Scientist: The target is an EfeO-type cupredoxin-like domain-containing protein from Hyphomicrobiales, and the binder is an antibody Fv.

Target sequence: MVRLLCPAWLLGLTICPLPTVAAETIRIRIEDLAYTPQHVAAHVGDAVEWTSRDYVAHTATARNREWDVVIPAGGIGRVMLTHAGKVEYYCRYHPNMQGSISVAAPP

Starting binder: VH: EVQLVQSGAEVKKPGSSVKVSCKASGYTFTEYIMNWVRQAPGQGLEWMGEILAKYDVIFYAQKFQGRVTITADKSTSTAYMELSSLRSEDTAVYYCARSRPPGDGGDGMEYWGQGTTVTVSS VL: DIQMTQSPSSLSASVGDRVTITCRISENIFDWLAWYQQKPGKAPKLLIYAADDLEDGVPSRFSGSGSGTDFTLTISSLQPEDFATYYCQHDFHPPYTFGQGTKLEIK

The predicted pose of the binder on its target:
Amino acid sequence: MVRLLCPAWLLGLTICPLPTVAAETIRIRIEDLAYTPQHVAAHVGDAVEWTSRDYVAHTATARNREWDVVIPAGGIGRVMLTHAGKVEYYCRYHPNMQGSISVAAPP
Amino acid sequence: EVQLVQSGAEVKKPGSSVKVSCKASGYTFTEYIMNWVRQAPGQGLEWMGEILAKYDVIFYAQKFQGRVTITADKSTSTAYMELSSLRSEDTAVYYCARSRPPGDGGDGMEYWGQGTTVTVSS
Amino acid sequence: DIQMTQSPSSLSASVGDRVTITCRISENIFDWLAWYQQKPGKAPKLLIYAADDLEDGVPSRFSGSGSGTDFTLTISSLQPEDFATYYCQHDFHPPYTFGQGTKLEIK
């Protein structure tokens, strides 16, 4: 959450608006045992959505245990990002399938 | 409170099958991974497989592939493990166990059923 | 498959002793390791998850340490109720293998 200080001369006449940042959905495709893009940037409050074209199930499992998203064969998985930092993740069923999400604090 | 209640003990002949049930209560059954673990008399613990009932995503330990079938009935919050072509070395206590939730610091098996003894003898 | 080796396989100790049990893993599992206690005729009980996090309701005399391939369970002052068999288990990717167990007996 980003906050701006109001100039003192504005406080007597209007309510100073606080900026808000719209949440975004970061889309990652799973095909041929790979995440595409493999490395993405996001912000706290964004969602990540994995869409799979593979005929086997996958996961997106955060190495820090923050989340474990199951993506059924040909299906979709989704998670909300709640903590800043770089998150390495992998598929538990195919552990050489790896990716990362760099999560920045809200702008 | 979370509870996992398993079906009763079974005595089976070699070559037959056994189906063990695990009825879950106290949580949203479809949102958590259910594991099956067995323990032969005087031996250690052996992981058999897992199911996430929300999507029927199932993974088996390779040792049991082709003989084990893990299923779930969402309407009754019950998981099942069926082991076919039984042999004397399949004599064991069979447990269901629920993993810790995602985002809570790891997967350890936090809740366990009471165990189901399966004896395979001629 | 990840191989798990506990040491020792058994030990005898007295009430009040400090006890350590080790678990060695055939590949880097980061901190994806759990410790369990099992008493005869009972299901295992989770003690430690994520290598060093104490499960709710577990006495503080139990502690876990290590990362990567070498992990330790410590009981700082052994109590009569601690005589049991102890197992390590990894949770990194299936199959979720257990160590062979360490039987802790009263001297």
């Amino acid at each position: 959450m980003v906050r701006l200080l109001c100039p003192a001369w504005l406080l007597g006449l209007t309510i100073c608006p606080l900026p808000t940042v719209a949440a975004e959905t970061i889309r990652i495709r799973i095909e041929d045992l790979a995440y595409t893009p493999q490395h993405v940037a996001a912000h706290v409050g964004d969602a990540v959505e994995w869409t799979s074209r593979d005929y086997v199930a996958h996961t997106a499992t955060a190495r820090n245990r923050e989340w474990d998203v199951v993506i059924p064969a040909g299906g979709i998985g989704r998670v909300m990002l709640t903590h800043a930092g770089k998150v390495e993740y992998y598929c538990r069923y195919h552990p050489n399938m790896q990716g990362s999400i760099s999560v920045a604090a809200p702008p | 409170e979370v509870q996992l209640v398993q079906s009763g003990a079974e005595v089976k002949k070699p070559g037959s099958s056994v189906k063990v049930s695990c009825k879950a209560s106290g949580y949203t059954f479809t949102e958590y991974i259910m594991n099956w673990v067995r323990q032969a008399p005087g031996q250690g613990l052996e992981w058999m497989g897992e199911i996430l009932a929300k999507y029927d995503v199932i993974f088996y330990a390779q040792k049991f592939q082709g003989r084990v079938t893990i299923t779930a009935d969402k309407s009754t919050s019950t998981a099942y493990m069926e082991l076919s072509s039984l042999r004397s070395e399949d004599t064991a206590v069979y447990y269901c166990a629920r993993s810790r939730p995602p985002g809570d610091g790891g997967d350890g098996m936090e809740y366990w059923g009471q165990g189901t003894t399966v004896t395979v003898s001629s | 498959d990840i191989q798990m080796t506990q040491s020792p396989s058994s030990l005898s100790a007295s009430v009040g002793d400090r006890v350590t049990i080790t678990c060695r893993i055939s590949e880097n599992i980061f901190d994806w390791l759990a410790w369990y206690q099992q008493k005869p005729g009972k299901a295992p009980k989770l003690l430690i998850y994520a290598a060093d996090d104490l499960e709710d309701g577990v006495p503080s005399r139990f502690s876990g340490s290590g990362s990567g391939t070498d992990f330790t369970l410590t009981i700082s002052s052994l109590q009569p109720e601690d005589f049991a068999t102890y197992y390590c288990q990894h949770d990194f990717h299936p199959p979720y293998t257990f160590g062979q167990g360490t039987k802790l007996e009263i001297k």

Where do they meet?

Colleague: On a patch of target strands and loops, where V70, Y90 and Y93 offer packing surfaces and R63, R65 and R92 bring positive charge. All structures and outcomes here are computed, with nothing measured. Numbering runs sequentially along each chain, and each variant is compared with the parent, the best design so far.

Scientist: I'm deciding whether to order VL F30Q, in CDR-L1. Does it bind better or worse than the parent?

Colleague: Far worse, by prediction. Phenylalanine rests against target R63. Glutamine keeps that contact and adds a hydrogen bond to its backbone, but VL W32 stops packing against R63, while VH P102 and G103 lose contacts with target W67 and R65, respectively. The new bond apparently cannot repay those losses.

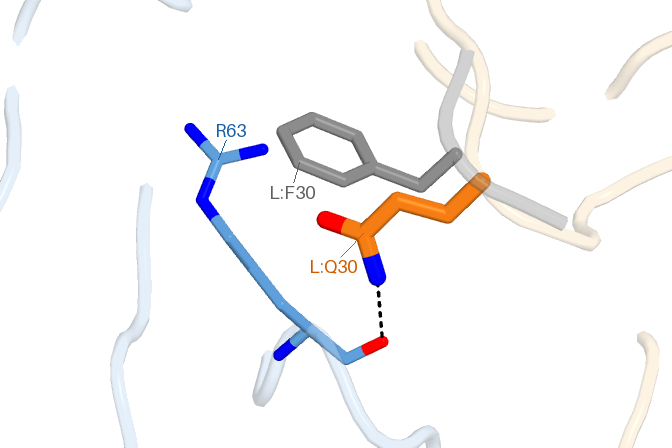
VL F30Q beside target R63, with the old side chain gray, the new one orange and target residues blue. The close-ups each come from a single predicted structure, whose polar contacts are dashed; the text counts only contacts that most of the models share.

Scientist: Is complex formation favored or disfavored by VL F92L, in CDR-L3?

Colleague: Neither in the model, so the parent stays. Both residues lie against target Y90 and hydrogen-bond to it through their backbone, which suggests the ring is dispensable. VH P102 loses its contact with target W67 at no evident cost.

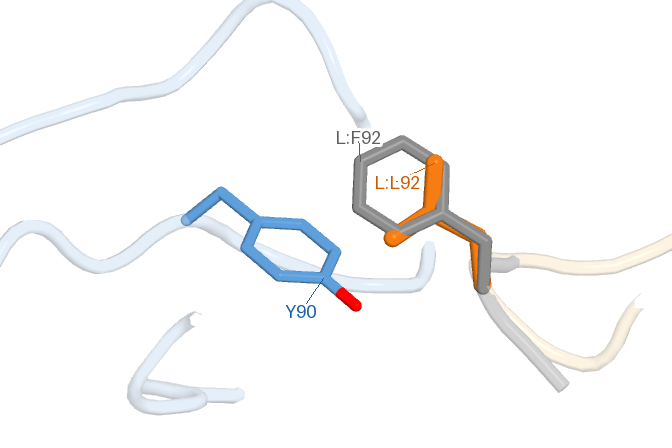
VL F92L beside target Y90.

Scientist: After VH L52F in CDR-H2 and VH G103S in CDR-H3, how well does it bind?

Colleague: Less well than before, the prediction says. Position 52 touches target V70 either way. Glycine 103 makes backbone-to-backbone hydrogen bonds with target R65 and E66, whereas serine only grazes R65. VH P102 also leaves target W67 and D68. This pair alone cannot assign blame.

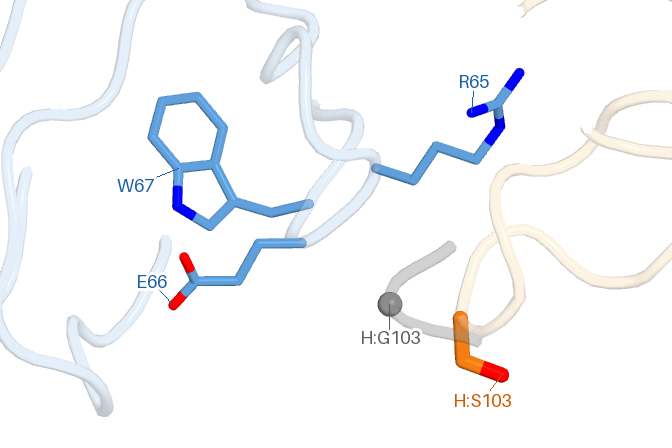
VH G103S with target R65, E66 and W67.

Scientist: Any binding penalty from VH G103S alone?

Colleague: Yes, a predicted penalty. Serine finds no lasting contact to replace glycine's backbone bonds, and packing is lost between VH Y55 and target V70, and between VH P102 and target W67. Glycine may permit a loop shape that even a small side chain disturbs.

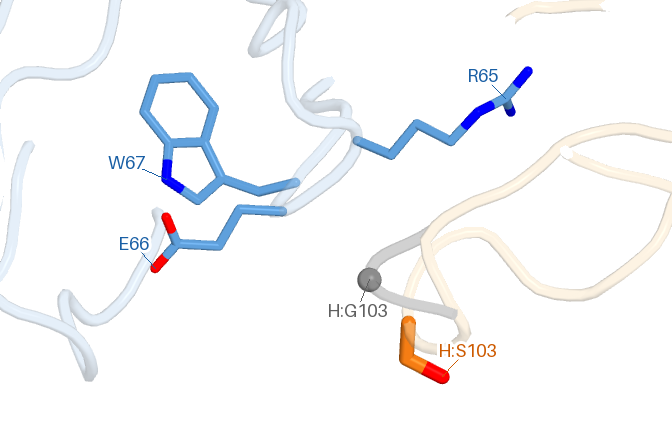
The single mutation VH G103S near target R65, E66 and W67.

Scientist: Is VH Y55N in CDR-H2, with VL W32F in CDR-L1, a gain or a loss?

Colleague: A large predicted loss. In the parent, the tyrosine covers target V70 and P72, while the tryptophan spans target T61, R63 and R65 and hydrogen-bonds to the R63 backbone. Both replacements are smaller, and phenylalanine lacks the ring NH. That could matter, but the variant cannot be placed reliably, so its contacts are unknown.

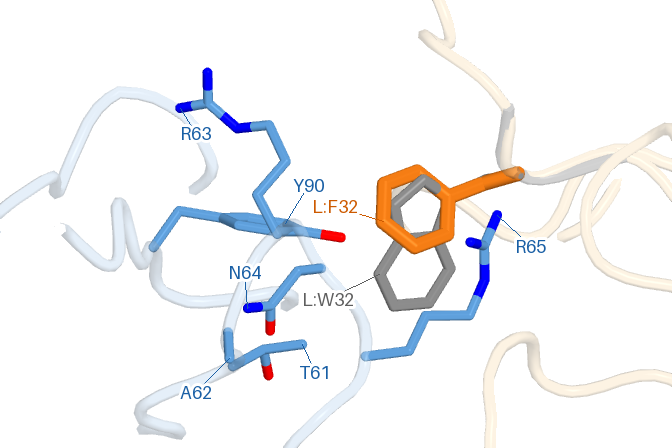
VL W32F laid onto the parent's pose, with target T61, R63, R65 and Y90.

Scientist: Would VH I33A in CDR-H1, together with VH Y55N, bind better or worse?

Colleague: Worse; predicted binding drops sharply. Isoleucine only brushes target D68 and R92, and the tyrosine over target V70 and P72 is again removed. The binding geometry is uncertain here too. Asparagine is suspect because both pairs contain it, but no variant isolates it.

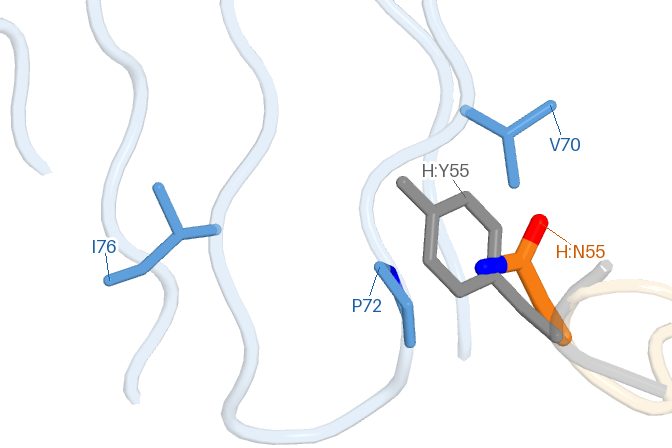
VH Y55N with target V70, P72 and I76.

Scientist: Does VH Y55I favor or disfavor the complex?

Colleague: Neither; modelled binding is about the same, and tyrosine stays. Isoleucine covers the same target residues, V70 and P72. A fairly bulky nonpolar side chain seems enough for this hydrophobic patch.

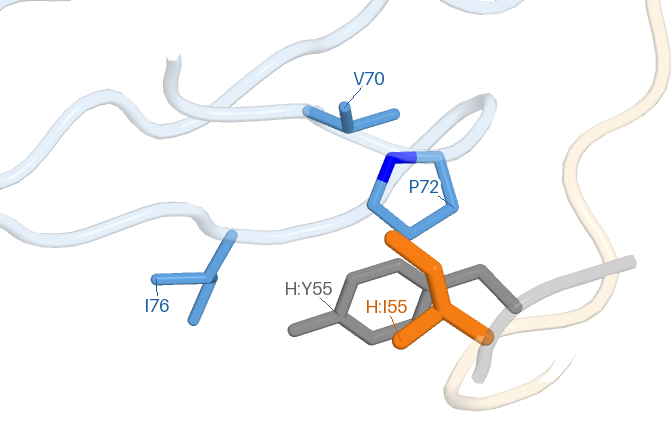
VH Y55I with target V70, P72 and I76.

Scientist: How well does it bind after VH Y55F and VL F30L?

Colleague: It is expected to bind much less well. At VH 55, phenylalanine keeps target P72 but loses V70. The leucine still meets target R63, yet VL W32 loses both its packing and its hydrogen bond there, and VL H93 leaves target R92. The disturbance of W32 recalls F30Q, though either mutation could contribute.

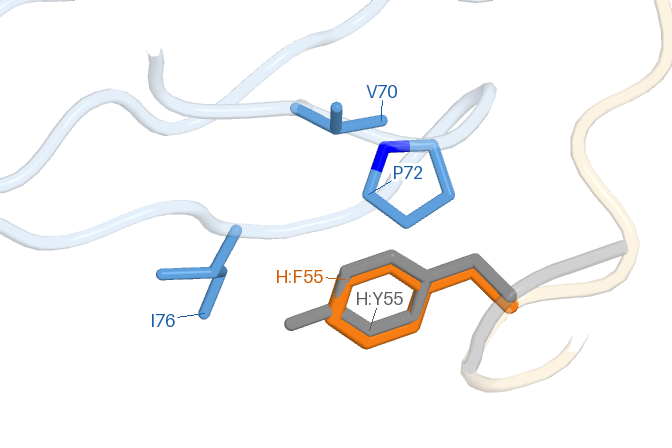
VH Y55F with target V70, P72 and I76.

Scientist: Any penalty from VH F59L in CDR-H2 plus VH G103E?

Colleague: Yes, a large computed one. Leucine preserves position 59's contact with target Y93, but glutamate gives up glycine's backbone bonds and hardly reaches target E66. VH E50 loses its salt bridge to target R92 and hydrogen bond to target Y93, and VH P102 leaves target W67. Placing an acid near E66 may add repulsion, but the mutations' effects cannot be separated.

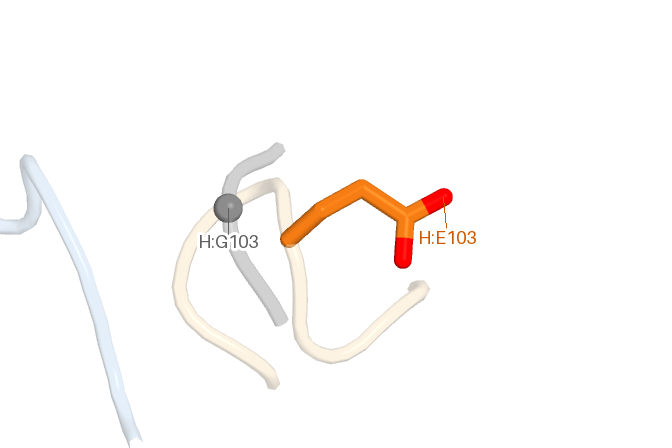
VH G103E, with the parent laid onto the variant's pose.

Scientist: In your view, is VL P94A, in CDR-L3, a gain or a loss?

Colleague: A predicted gain, and it becomes the parent. Proline sits against target R92 and Y93, whereas alanine forms a backbone-to-backbone hydrogen bond with R92. Proline has no backbone NH, so replacing it plausibly supplies the donor. VH E50 also gains packing against target Y93, and the VH G105 backbone bonds to target R65.

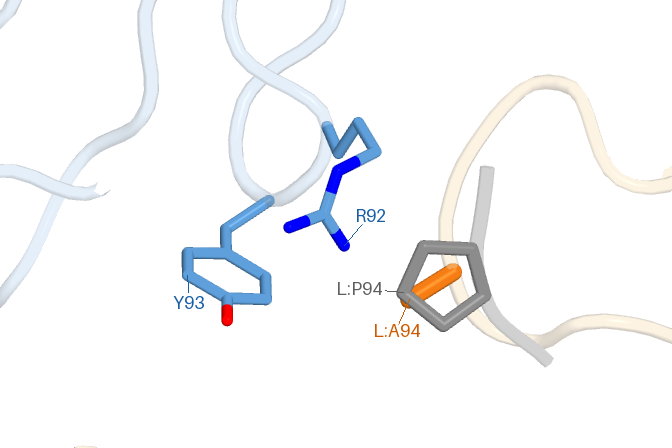
VL P94A beside target R92 and Y93.

Scientist: If I order VL W32E on that parent, should I expect better or worse binding?

Colleague: Expect far worse. Glutamate touches target R65 and forms a salt bridge with it, but tryptophan's contacts with target T61 and R63 disappear. VL F92 picks up R63, while VH E50 loses its packing against target Y93. Matching a charge seems a poor substitute for a broad ring that also donates a hydrogen bond.

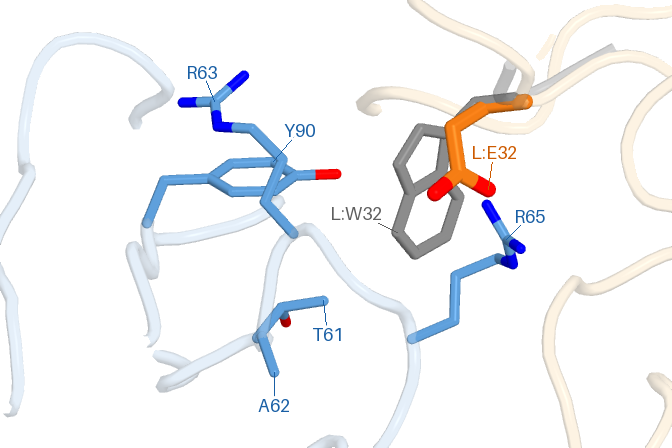
VL W32E with target T61, R63, R65 and Y90.

Scientist: Is the complex favored or disfavored by VL F30V?

Colleague: Disfavored, in the model. Valine scarcely reaches target R63, where phenylalanine packs. VL D31 and D91 gain contacts with target R65 and R92, respectively, but VH E50 loses its salt bridge to R92, and VH V57 leaves target V70 and P72. Taken with glutamine and leucine, this suggests that the arginine prefers a flat aromatic neighbor.

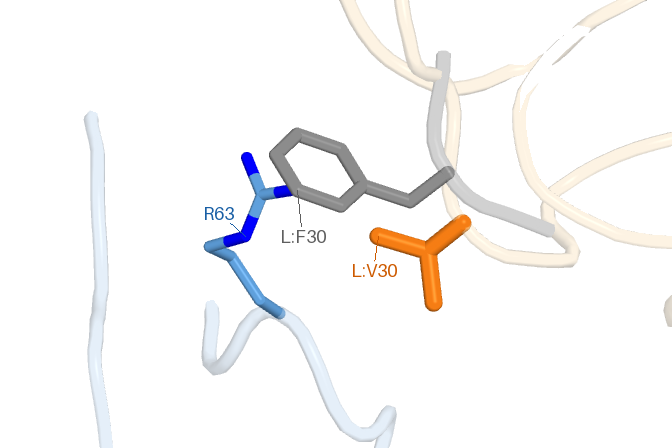
VL F30V beside target R63.

Scientist: After VL H93K, in CDR-L3, how well does it bind?

Colleague: Predicted binding is much weaker. Histidine lies against target R92 and P95, and lysine keeps only P95, perhaps because the arginine repels it. VL D91 gains a salt bridge to target R65, but VH G103 loses its bond to that residue. VL W32 also loses packing against target R63, as does VH E50 against target Y93.

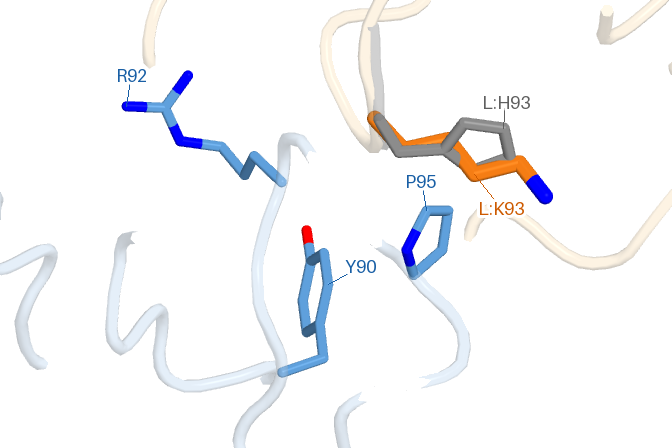
VL H93K with target Y90, R92 and P95.

Scientist: Any binding penalty from VH I33F with VL H93Y?

Colleague: None; it's a predicted bonus, and both mutations join the parent. At VH 33, isoleucine merely skims target R92, whereas phenylalanine settles against target V70. The tyrosine keeps histidine's contacts with target R92 and P95. VL A94 gains packing against target Y93 as VH E50 loses it, and VH G105 loses its bond to target R65. The larger rings may fill the interface better, but neither earns the credit alone.

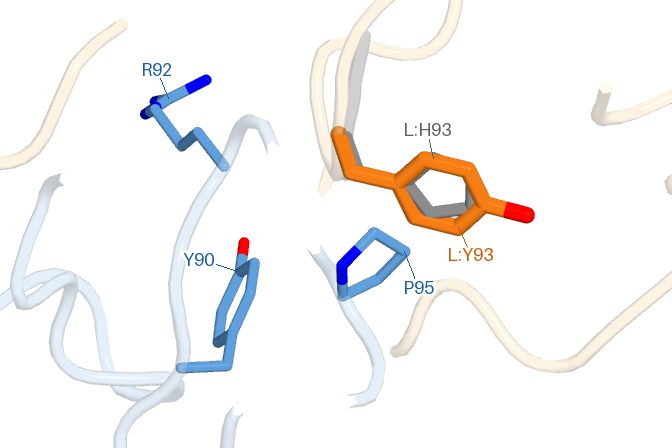
VL H93Y with target Y90, R92 and P95.

Scientist: Is VH G106W, in CDR-H3, a gain or a loss?

Colleague: Seemingly neither; the prediction is a wash, so glycine stays. Both residues hydrogen-bond to target R65 through their backbone. There appears to be room for the ring, but it finds no additional partner.

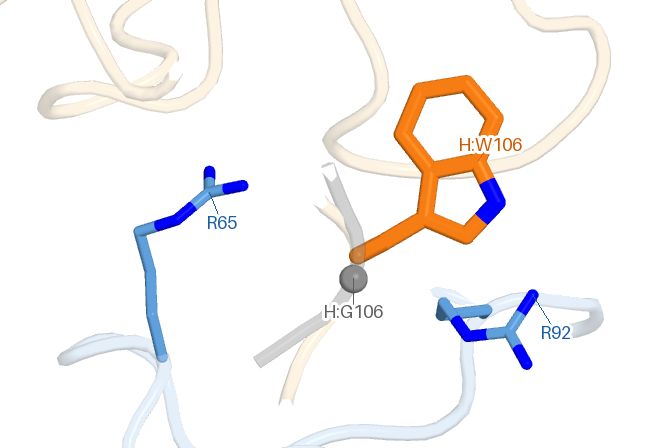
VH G106W with target R65 and R92.

Scientist: Does VH G103Y with VL Y93H bind better or worse than the parent?

Colleague: Worse; computed binding falls steeply. In this parent, glycine's backbone pairs with that of target D68, while tyrosine in its place only brushes target E66. The restored histidine still meets target R92 and P95. The lost backbone bond fits the other position 103 variants, although the reversion may also cost something.

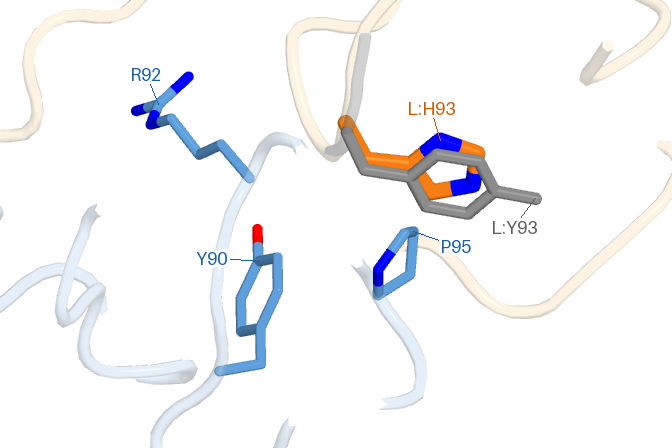
VL Y93H with target Y90, R92 and P95.

Scientist: Is complex formation favored or disfavored by VH E50S, in CDR-H2?

Colleague: Strongly disfavored, by prediction. Glutamate hydrogen-bonds to target Y93, and serine holds no consistent contact with the target. It is probably too short to reach the tyrosine.

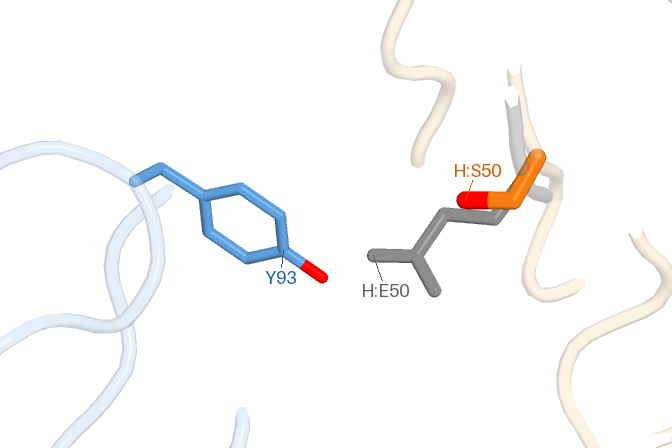
VH E50S beside target Y93.

Scientist: Which design is best overall?

Colleague: The one carrying VH I33F, VL H93Y and VL P94A. It is predicted to bind far better than the starting design, with a confidently modelled interface.

Its sequence: VH: EVQLVQSGAEVKKPGSSVKVSCKASGYTFTEYFMNWVRQAPGQGLEWMGEILAKYDVIFYAQKFQGRVTITADKSTSTAYMELSSLRSEDTAVYYCARSRPPGDGGDGMEYWGQGTTVTVSS VL: DIQMTQSPSSLSASVGDRVTITCRISENIFDWLAWYQQKPGKAPKLLIYAADDLEDGVPSRFSGSGSGTDFTLTISSLQPEDFATYYCQHDFYAPYTFGQGTKLEIK

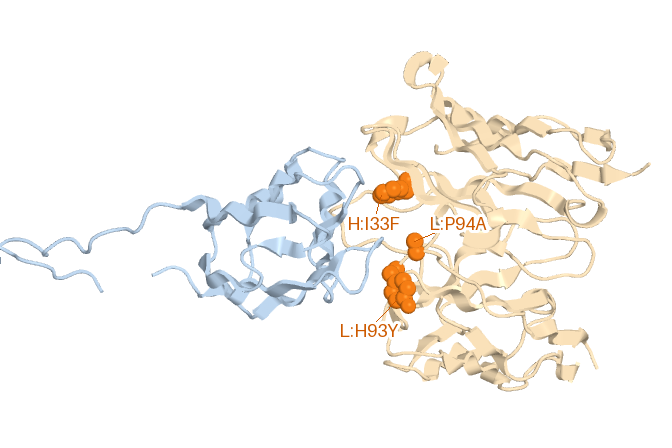
The final complex, with the target pale blue, the binder pale orange and side chains that differ from the start as orange spheres.

Scientist: So what does this target want from a binder?

Colleague: The predictions favor aromatic rings against its arginines: VL F30 and W32 at target R63, and VL Y93 at target R92 and P95. Target R65 lies against VL W32 and takes salt bridges from VL D31, VL D91 and VH D107. Around target V70, they favor hydrophobic bulk, supplied by VH F33, L52, Y55 and P102.

They also favor well-placed hydrogen bonds: glutamate at VH 50 to reach target Y93, and glycine at VH 103 and alanine at VL 94 to pair with the target's backbone. Isoleucine at VH 55, leucine at VL 92 and tryptophan at VH 106 are each tolerated without predicted benefit. On this evidence, avoid adding a side chain at VH 103, shortening VH 50, putting a positive charge at VL 93, or removing the rings at VL 30 and 32, even in exchange for a new hydrogen bond or salt bridge.